Engineer: The target is the RNA polymerase subunit sigma-24 from Candidatus Firestonebacteria, possibly just one domain of it.

Target sequence: MEFNLVFEQDSDLLKGLKAGKQHYFNQLVFKYKDKIYNTAYRYLADYQEAQDITQECFVSVHKNIRKFREESSLSTWIFTITVNLCKNKLKSAEHRNHEKTLSIIEKALDVKDDRGNPAAFVEKKEFETRIQAELERLPVDMKEAVILRDIEQLSYEEISKILNIDLGTVKSRLHRARLQLHDALKGVI

Starting minibinder, 63 residues: DEEEEIIEDVKKDAKKLLKRIKKIGKKNKKFYHFLLSILVFILADFSGIDDEEETDRIVEEFL

Folding the sequences together gives this model.
Amino acid sequence: MEFNLVFEQDSDLLKGLKAGKQHYFNQLVFKYKDKIYNTAYRYLADYQEAQDITQECFVSVHKNIRKFREESSLSTWIFTITVNLCKNKLKSAEHRNHEKTLSIIEKALDVKDDRGNPAAFVEKKEFETRIQAELERLPVDMKEAVILRDIEQLSYEEISKILNIDLGTVKSRLHRARLQLHDALKGVI
Amino acid sequence: DEEEEIIEDVKKDAKKLLKRIKKIGKKNKKFYHFLLSILVFILADFSGIDDEEETDRIVEEFL
């Protein structure tokens, strides 16, 4: 227990953050940085924009943590900030015209290099590239549900709070999104 | 009917995916976890299984 004691309980982390202690903020960054970046990248498909959103999210958390009322979990609050920043970025005219590249799929899914099996590596990369392209083609409401549930593994209840939609809407969006993804991937699997 | 066709297609693709997972071992597990989860959740939804935790458990048993 003592050797494996970590600040993974949100209550302990929150207490330290509200006291303004820097090492708790560093732990928050360590715990959430990759999840926030990955979420932002899936929304925006742009490395620089995703990095900027990640930084903006932590700046917002640092500025507002003392006002956080615990009406939701810390995780839900942080993801809500992230999603709102991403949606605001998506509404900009500059982003609507932004081109994306497929070469970034490995970084977005935290995919490791598999050089020990060249034939399997080539097949896997092409397959992964196809799936990322189909994720990007989903309507935004379906894409964000899949990002939060099937990539970030948030609960349906957390997603309901983050997106401000009822639980039934979360479930129906996910069902339709998963069907559309499967339909697009038939014959490739 | 249309629903039955979708279910059979998803089952077929899930079987193919499980064979790929066995061939590559545990490398790149997050990616194949995502794909398997998509297919298993489709099947669960058509089967009336509305419990996300139970469905997550089922996916983990195949990995």

Where does the binder sit?

Analyst: On a mostly helical site, with hydrophobic target residues such as Phe127, Ile131 and Leu179 among charged ones such as Asp150 and Arg178. The binder's second helix lies along it, flanked by the first and third. Every structure and binding outcome here is computed, not measured.

Engineer: The starting design is our reference. Is the D13S, K27I, S37N variant a poorer binder?

Analyst: Yes, it is predicted to be far poorer. Ser13 keeps a hydrogen bond to target His182 but loses the packing against His182 and Ile189. Ile27 cannot form the lysine's salt bridge to target Asp114, and position 37 remains peripheral. No single replacement can be blamed.

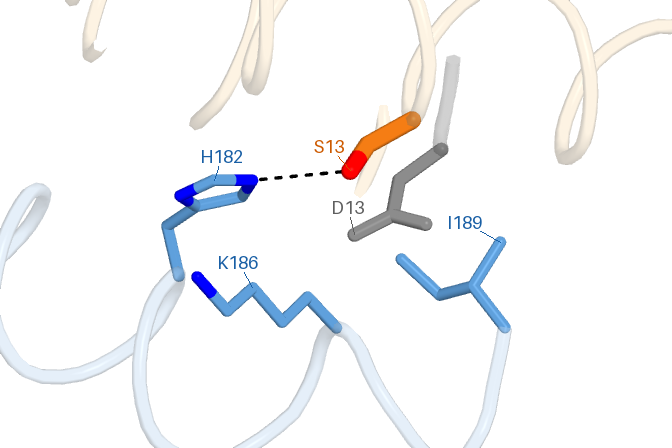
D13S beside target His182, Lys186 and Ile189, with the old side chain gray, the new one orange and target residues blue. Dashes in these pictures mark polar contacts in a single prediction; some don't hold up in repeat predictions, and the text doesn't count them.

Engineer: Is I42S deleterious to binding?

Analyst: Yes, severely so in the prediction. Ile42, in the second helix, rests against target Arg178 and Leu179. Serine touches His182 instead, the binder shifts, and first-helix contacts with His182 and Lys186 disappear. The site probably needs more nonpolar bulk.

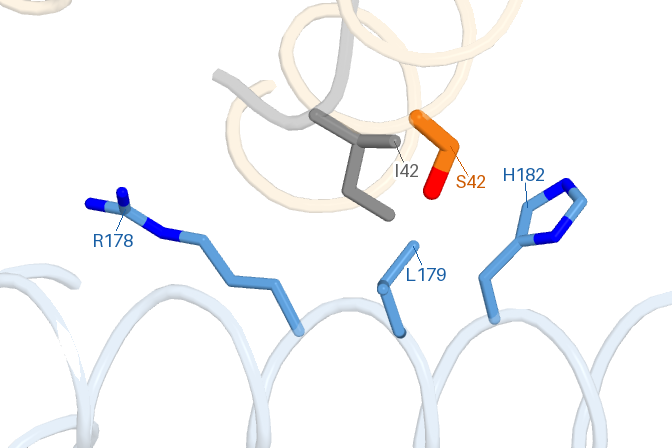
I42S with target Arg178, Leu179 and His182.

Engineer: How would K16I, R20Y and I42W change engagement with the target?

Analyst: They greatly weaken predicted engagement, leaving no reliable placement. In the reference, Lys16 leans on target Ile189, while Arg20 pairs with Glu123 and bonds to the Val188 and Ile189 backbone. Tryptophan may be too large at 42, but it is not isolated.

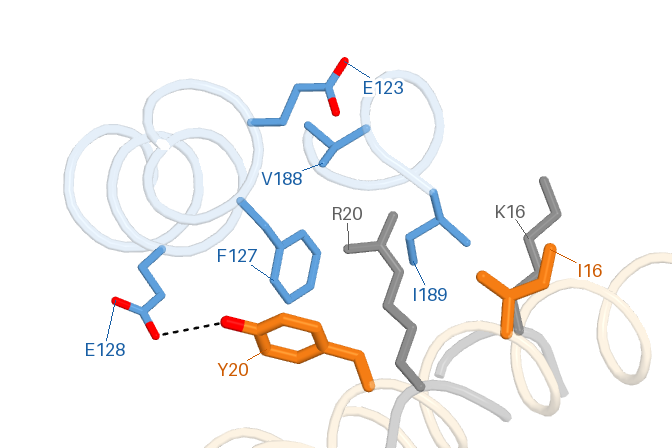
R20Y and K16I near target Glu123, Phe127, Val188 and Ile189.

Engineer: Rate K26G: helps, hurts, or neutral?

Analyst: Neutral, as modelled. Neither residue at this loop position holds a steady target contact, which probably explains the tolerance.

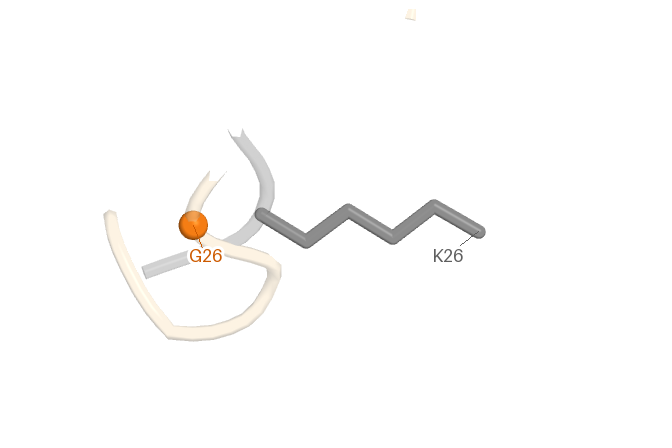
K26G, with the old binder laid onto the new pose and no target residue close enough to draw.

Engineer: Is the I42E variant a poorer binder than the reference?

Analyst: Yes, far poorer by prediction. Glutamate hydrogen-bonds to target His182 but gives up the packing against Arg178 and Leu179, and the binder shifts again. As with serine, a polar group seems no substitute for isoleucine's hydrocarbon surface.

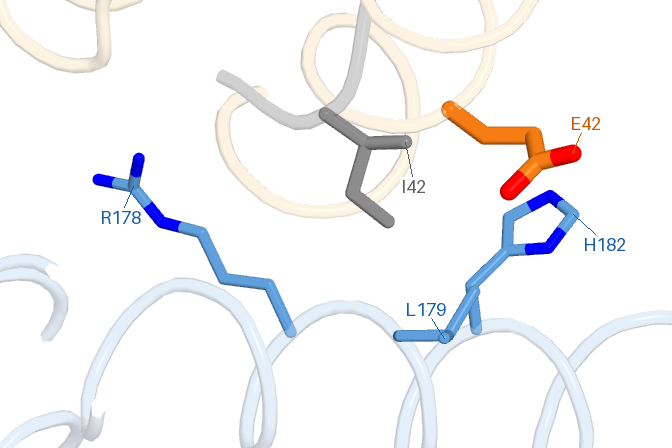
I42E with target Arg178, Leu179 and His182.

Engineer: Are R20K, F31I and F41H deleterious together?

Analyst: Yes, the predicted loss is large. Lys20 lacks the arginine's salt bridge and backbone bonds. Ile31 still meets target Phe127, Glu128 and Ile131 but no longer reaches Leu109. His41 adds a hydrogen bond to target Arg178, yet the binder moves and first-helix contacts go.

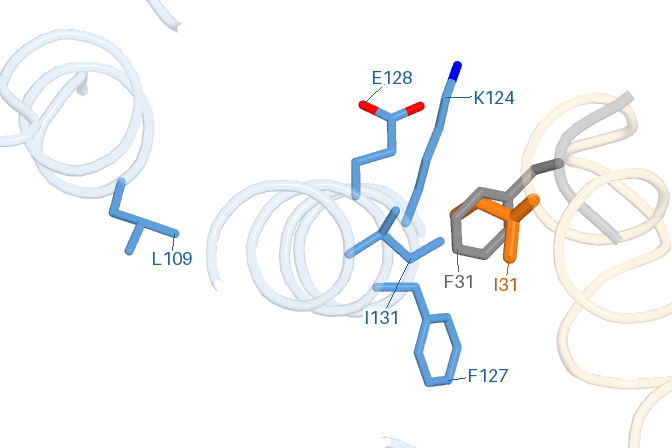
F31I among target Leu109, Phe127, Glu128 and Ile131.

Engineer: What does E52P do to engagement?

Analyst: It sharply weakens computed engagement, and the complex becomes uncertain. Glu52, in the third helix, lies against target Ser155 and Tyr156 and bonds to the Tyr156 backbone. Proline lacks the carboxylate and may also distort the helix.

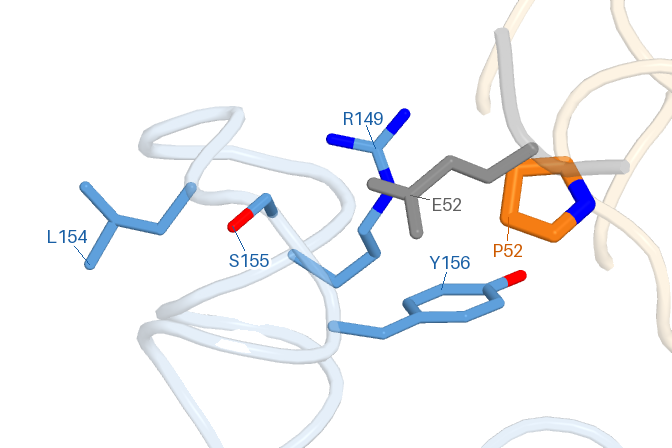
E52P laid onto the earlier pose, near target Arg149, Ser155 and Tyr156.

Engineer: Do V10P, L17T and L39M help, hurt, or neither?

Analyst: They are predicted to hurt badly, with no dependable pose. Val10 and Leu39 normally touch target His182, while Leu17 only grazes Ile189. Proline inside the first helix is a plausible cause, though the three are not separated.

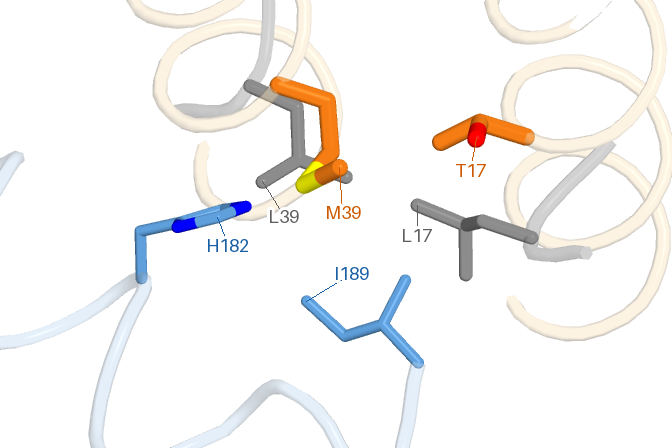
L39M and L17T near target His182 and Ile189.

Engineer: Is the F34L, E52A, D56T variant a poorer binder?

Analyst: Yes, plainly poorer in the model. Phe34 covers target Val146, Asp150 and Ile151, whereas leucine meets Leu135 and bonds to Asp150 through the backbone as the binder shifts. Ala52 and Thr56 lose their target contacts, including the salt bridge from Asp56 to Arg149. Either region could be responsible.

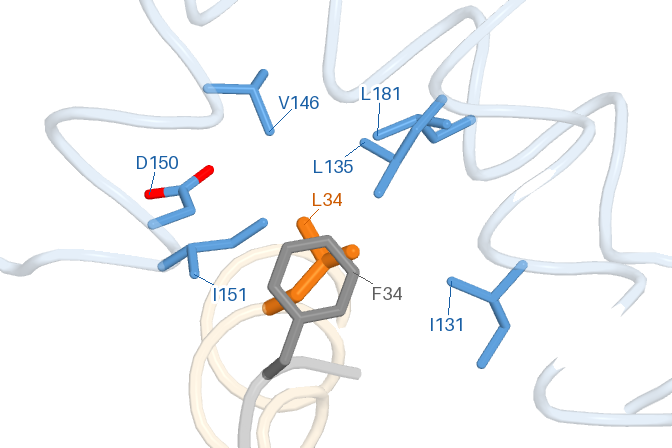
F34L near target Leu135, Val146, Asp150 and Ile151.

Engineer: Is the combination K26G, N28S, F41G deleterious?

Analyst: No, it is predicted to be advantageous and becomes the reference. In the loop, Ser28 hydrogen-bonds to target Glu128, where asparagine leaned on Lys124. Gly41 gives up most contact with target Arg178, while binder Ser37 gains a hydrogen bond to Asp150 and binder His33 reaches Gln153. Removing the ring may let the helix settle. K26G alone is neutral, which points toward the other two without distinguishing them.

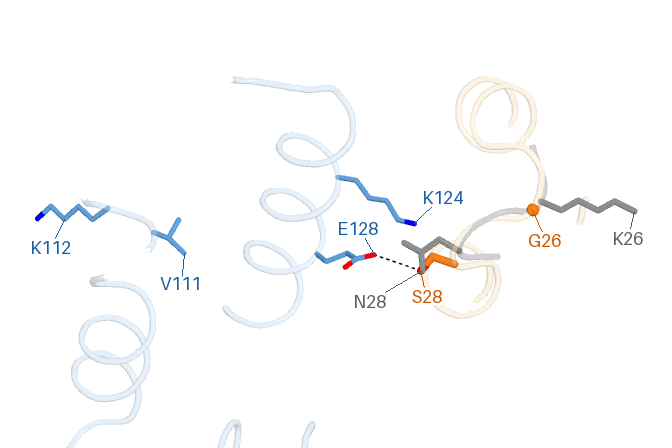
N28S and K26G near target Lys124 and Glu128.

Engineer: How would D13K, F31R and D56Y alter engagement?

Analyst: Predicted engagement is much weaker. Lys13 loses the hydrogen bond to target His182, and Tyr56 the salt bridge to Arg149. Arg31 only skims charged residues, where phenylalanine sits against target Phe127 and Ile131. A charge probably suits that greasy patch poorly, but all three changes remove contacts.

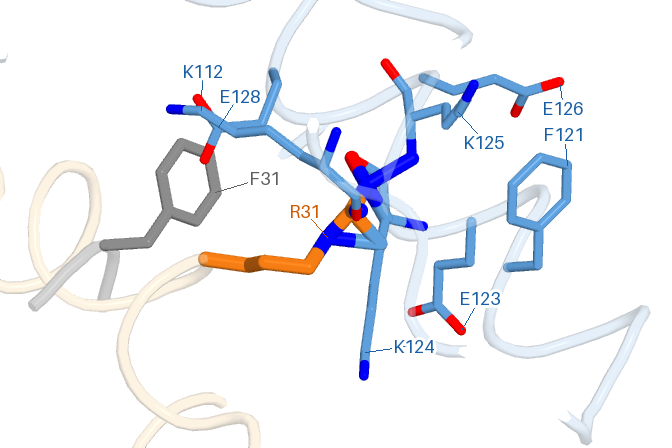
F31R near target Glu123, Lys124 and Glu128.

Engineer: How do you rate D13S alone?

Analyst: Neutral in the prediction, so the reference stays. Serine sheds packing against the target but keeps the hydrogen bond to His182, which may suffice. Elsewhere, binder Asp51 gains salt bridges to Arg149 and Arg178, while binder Asp50 loses its bridge to Lys171.

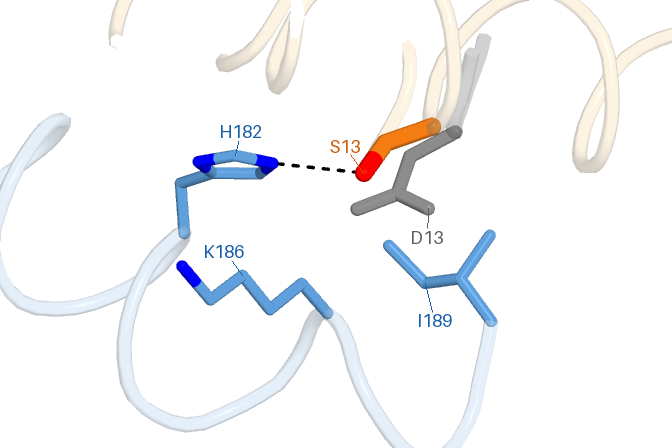
D13S with target His182, Lys186 and Ile189.

Engineer: Is the R20Y variant a poorer binder?

Analyst: No, it is computed to be about equivalent. Tyrosine loses the arginine's bonds to the target's Val188 and Ile189 backbone and forms no lasting contact. Those bonds at the target's tail appear dispensable here.

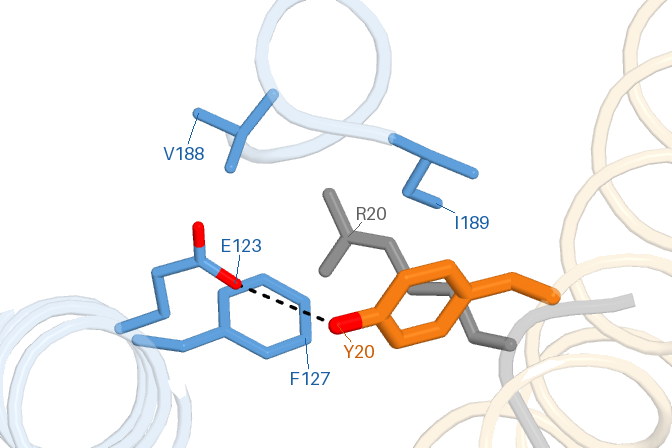
R20Y near target Glu123, Phe127, Val188 and Ile189.

Engineer: Is F34R deleterious?

Analyst: Yes, deleterious to predicted binding. Phe34 nestles among target Ile131, Val146, Asp150 and Ile151, while arginine only brushes the last two. Despite the nearby aspartate, this largely nonpolar pocket seems ill suited to a long, charged side chain.

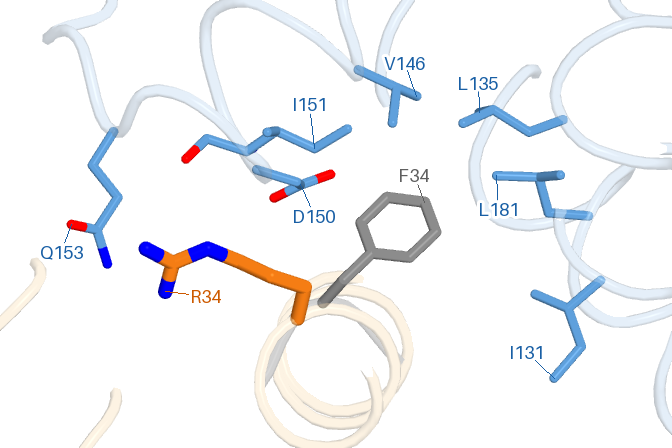
F34R among target Ile131, Val146, Asp150 and Ile151.

Engineer: How would F34H change engagement?

Analyst: It leaves modelled engagement about unchanged. Histidine retains only the contact with target Ile151, but binder Ile38 picks up Val146. A flat ring may fit where arginine does not, with a neighbour compensating.

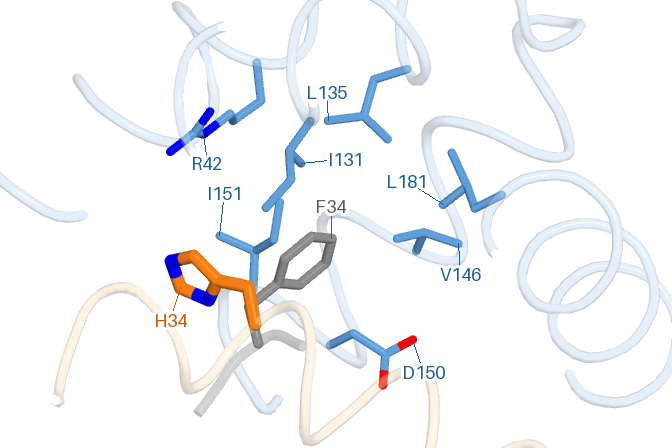
F34H near target Ile131, Val146, Asp150 and Ile151.

Engineer: Rate I24N: helps, hurts, or neutral?

Analyst: It helps predicted binding and joins the reference. Neither side chain at this first-helix position steadily touches the target. Binder Phe46 regains contact with target Leu179, but the contacts do not really explain the gain.

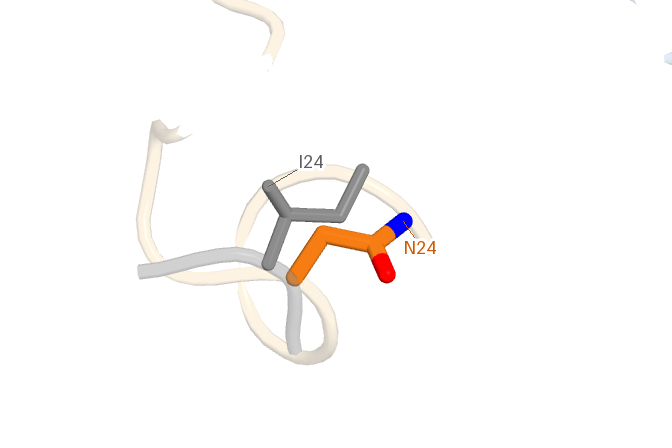
I24N, with no target residue close enough to draw.

Engineer: Is the S37N variant a poorer binder than this reference?

Analyst: No, about equivalent by prediction. Serine hydrogen-bonds to target Asp150, and asparagine does so through that residue's backbone. Either small polar side chain seems to serve.

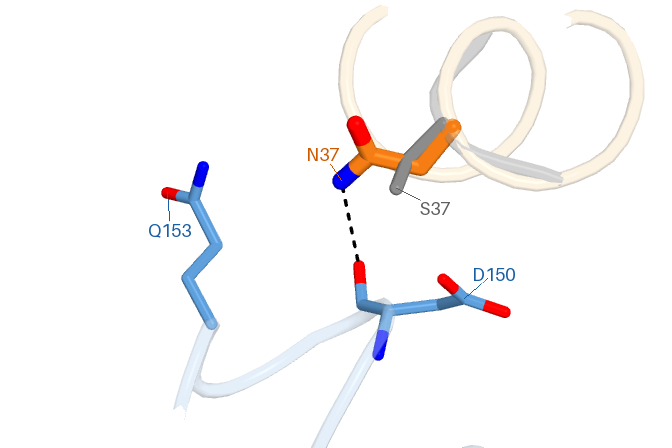
S37N with target Asp150 and Gln153.

Engineer: Are D13S, K29P and S37N deleterious together?

Analyst: No, they are predicted to be neutral. Ser13 and Asn37 keep hydrogen bonds to target His182 and Asp150. Position 29 has no steady target contact either way, and lies at the start of the second helix, where proline is often tolerated. This casts suspicion on K27I in the earlier design with D13S and S37N, though the background differs.

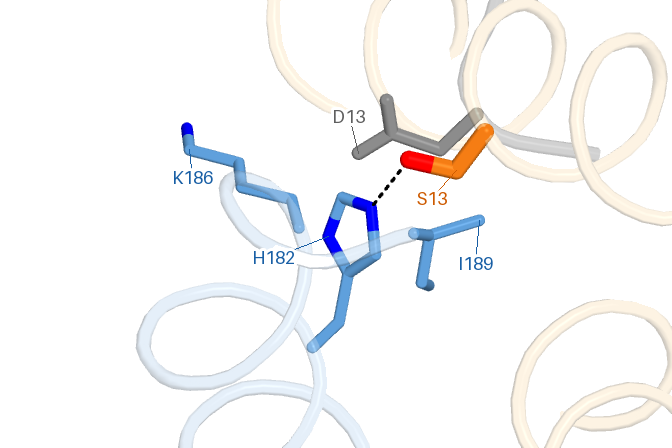
D13S beside target His182, Lys186 and Ile189.

Engineer: Which design is best overall?

Analyst: The one carrying I24N, K26G, N28S and F41G. It is predicted to bind better than the start, with a confidently modelled interface.

Final sequence: DEEEEIIEDVKKDAKKLLKRIKKNGGKSKKFYHFLLSILVGILADFSGIDDEEETDRIVEEFL

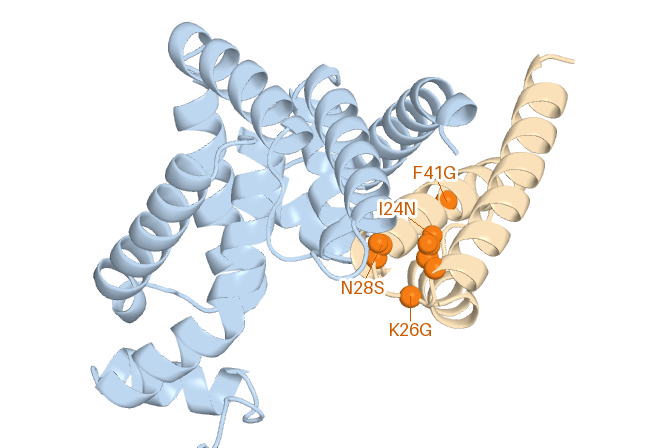
The final complex, with the target pale blue, the binder pale orange and side chains that differ from the start as orange spheres.

Engineer: What does this target want from a binder?

Analyst: The predictions favor a hydrophobic face on the second helix. That means isoleucine at 42 against target Arg178 and Leu179, and a ring at 34 beside Ile151. Phe31 and Leu35 cover the target's Phe127 and Ile131 patch, though neither is varied alone.

Around that core, they favor small hydrogen-bonding side chains at 13 and 37, facing target His182 and Asp150. Acidic residues at 52 and 56, by target Tyr156 and Arg149, look worth keeping. Binder positions 20, 26 and 29 tolerate some change, asparagine is favored at 24, and Ser28 and Gly41 are favored as part of a set.

The predictions argue against serine or glutamate at 42, arginine at 34 and proline at 52, and, less certainly, against a charge at 31 or proline at 10.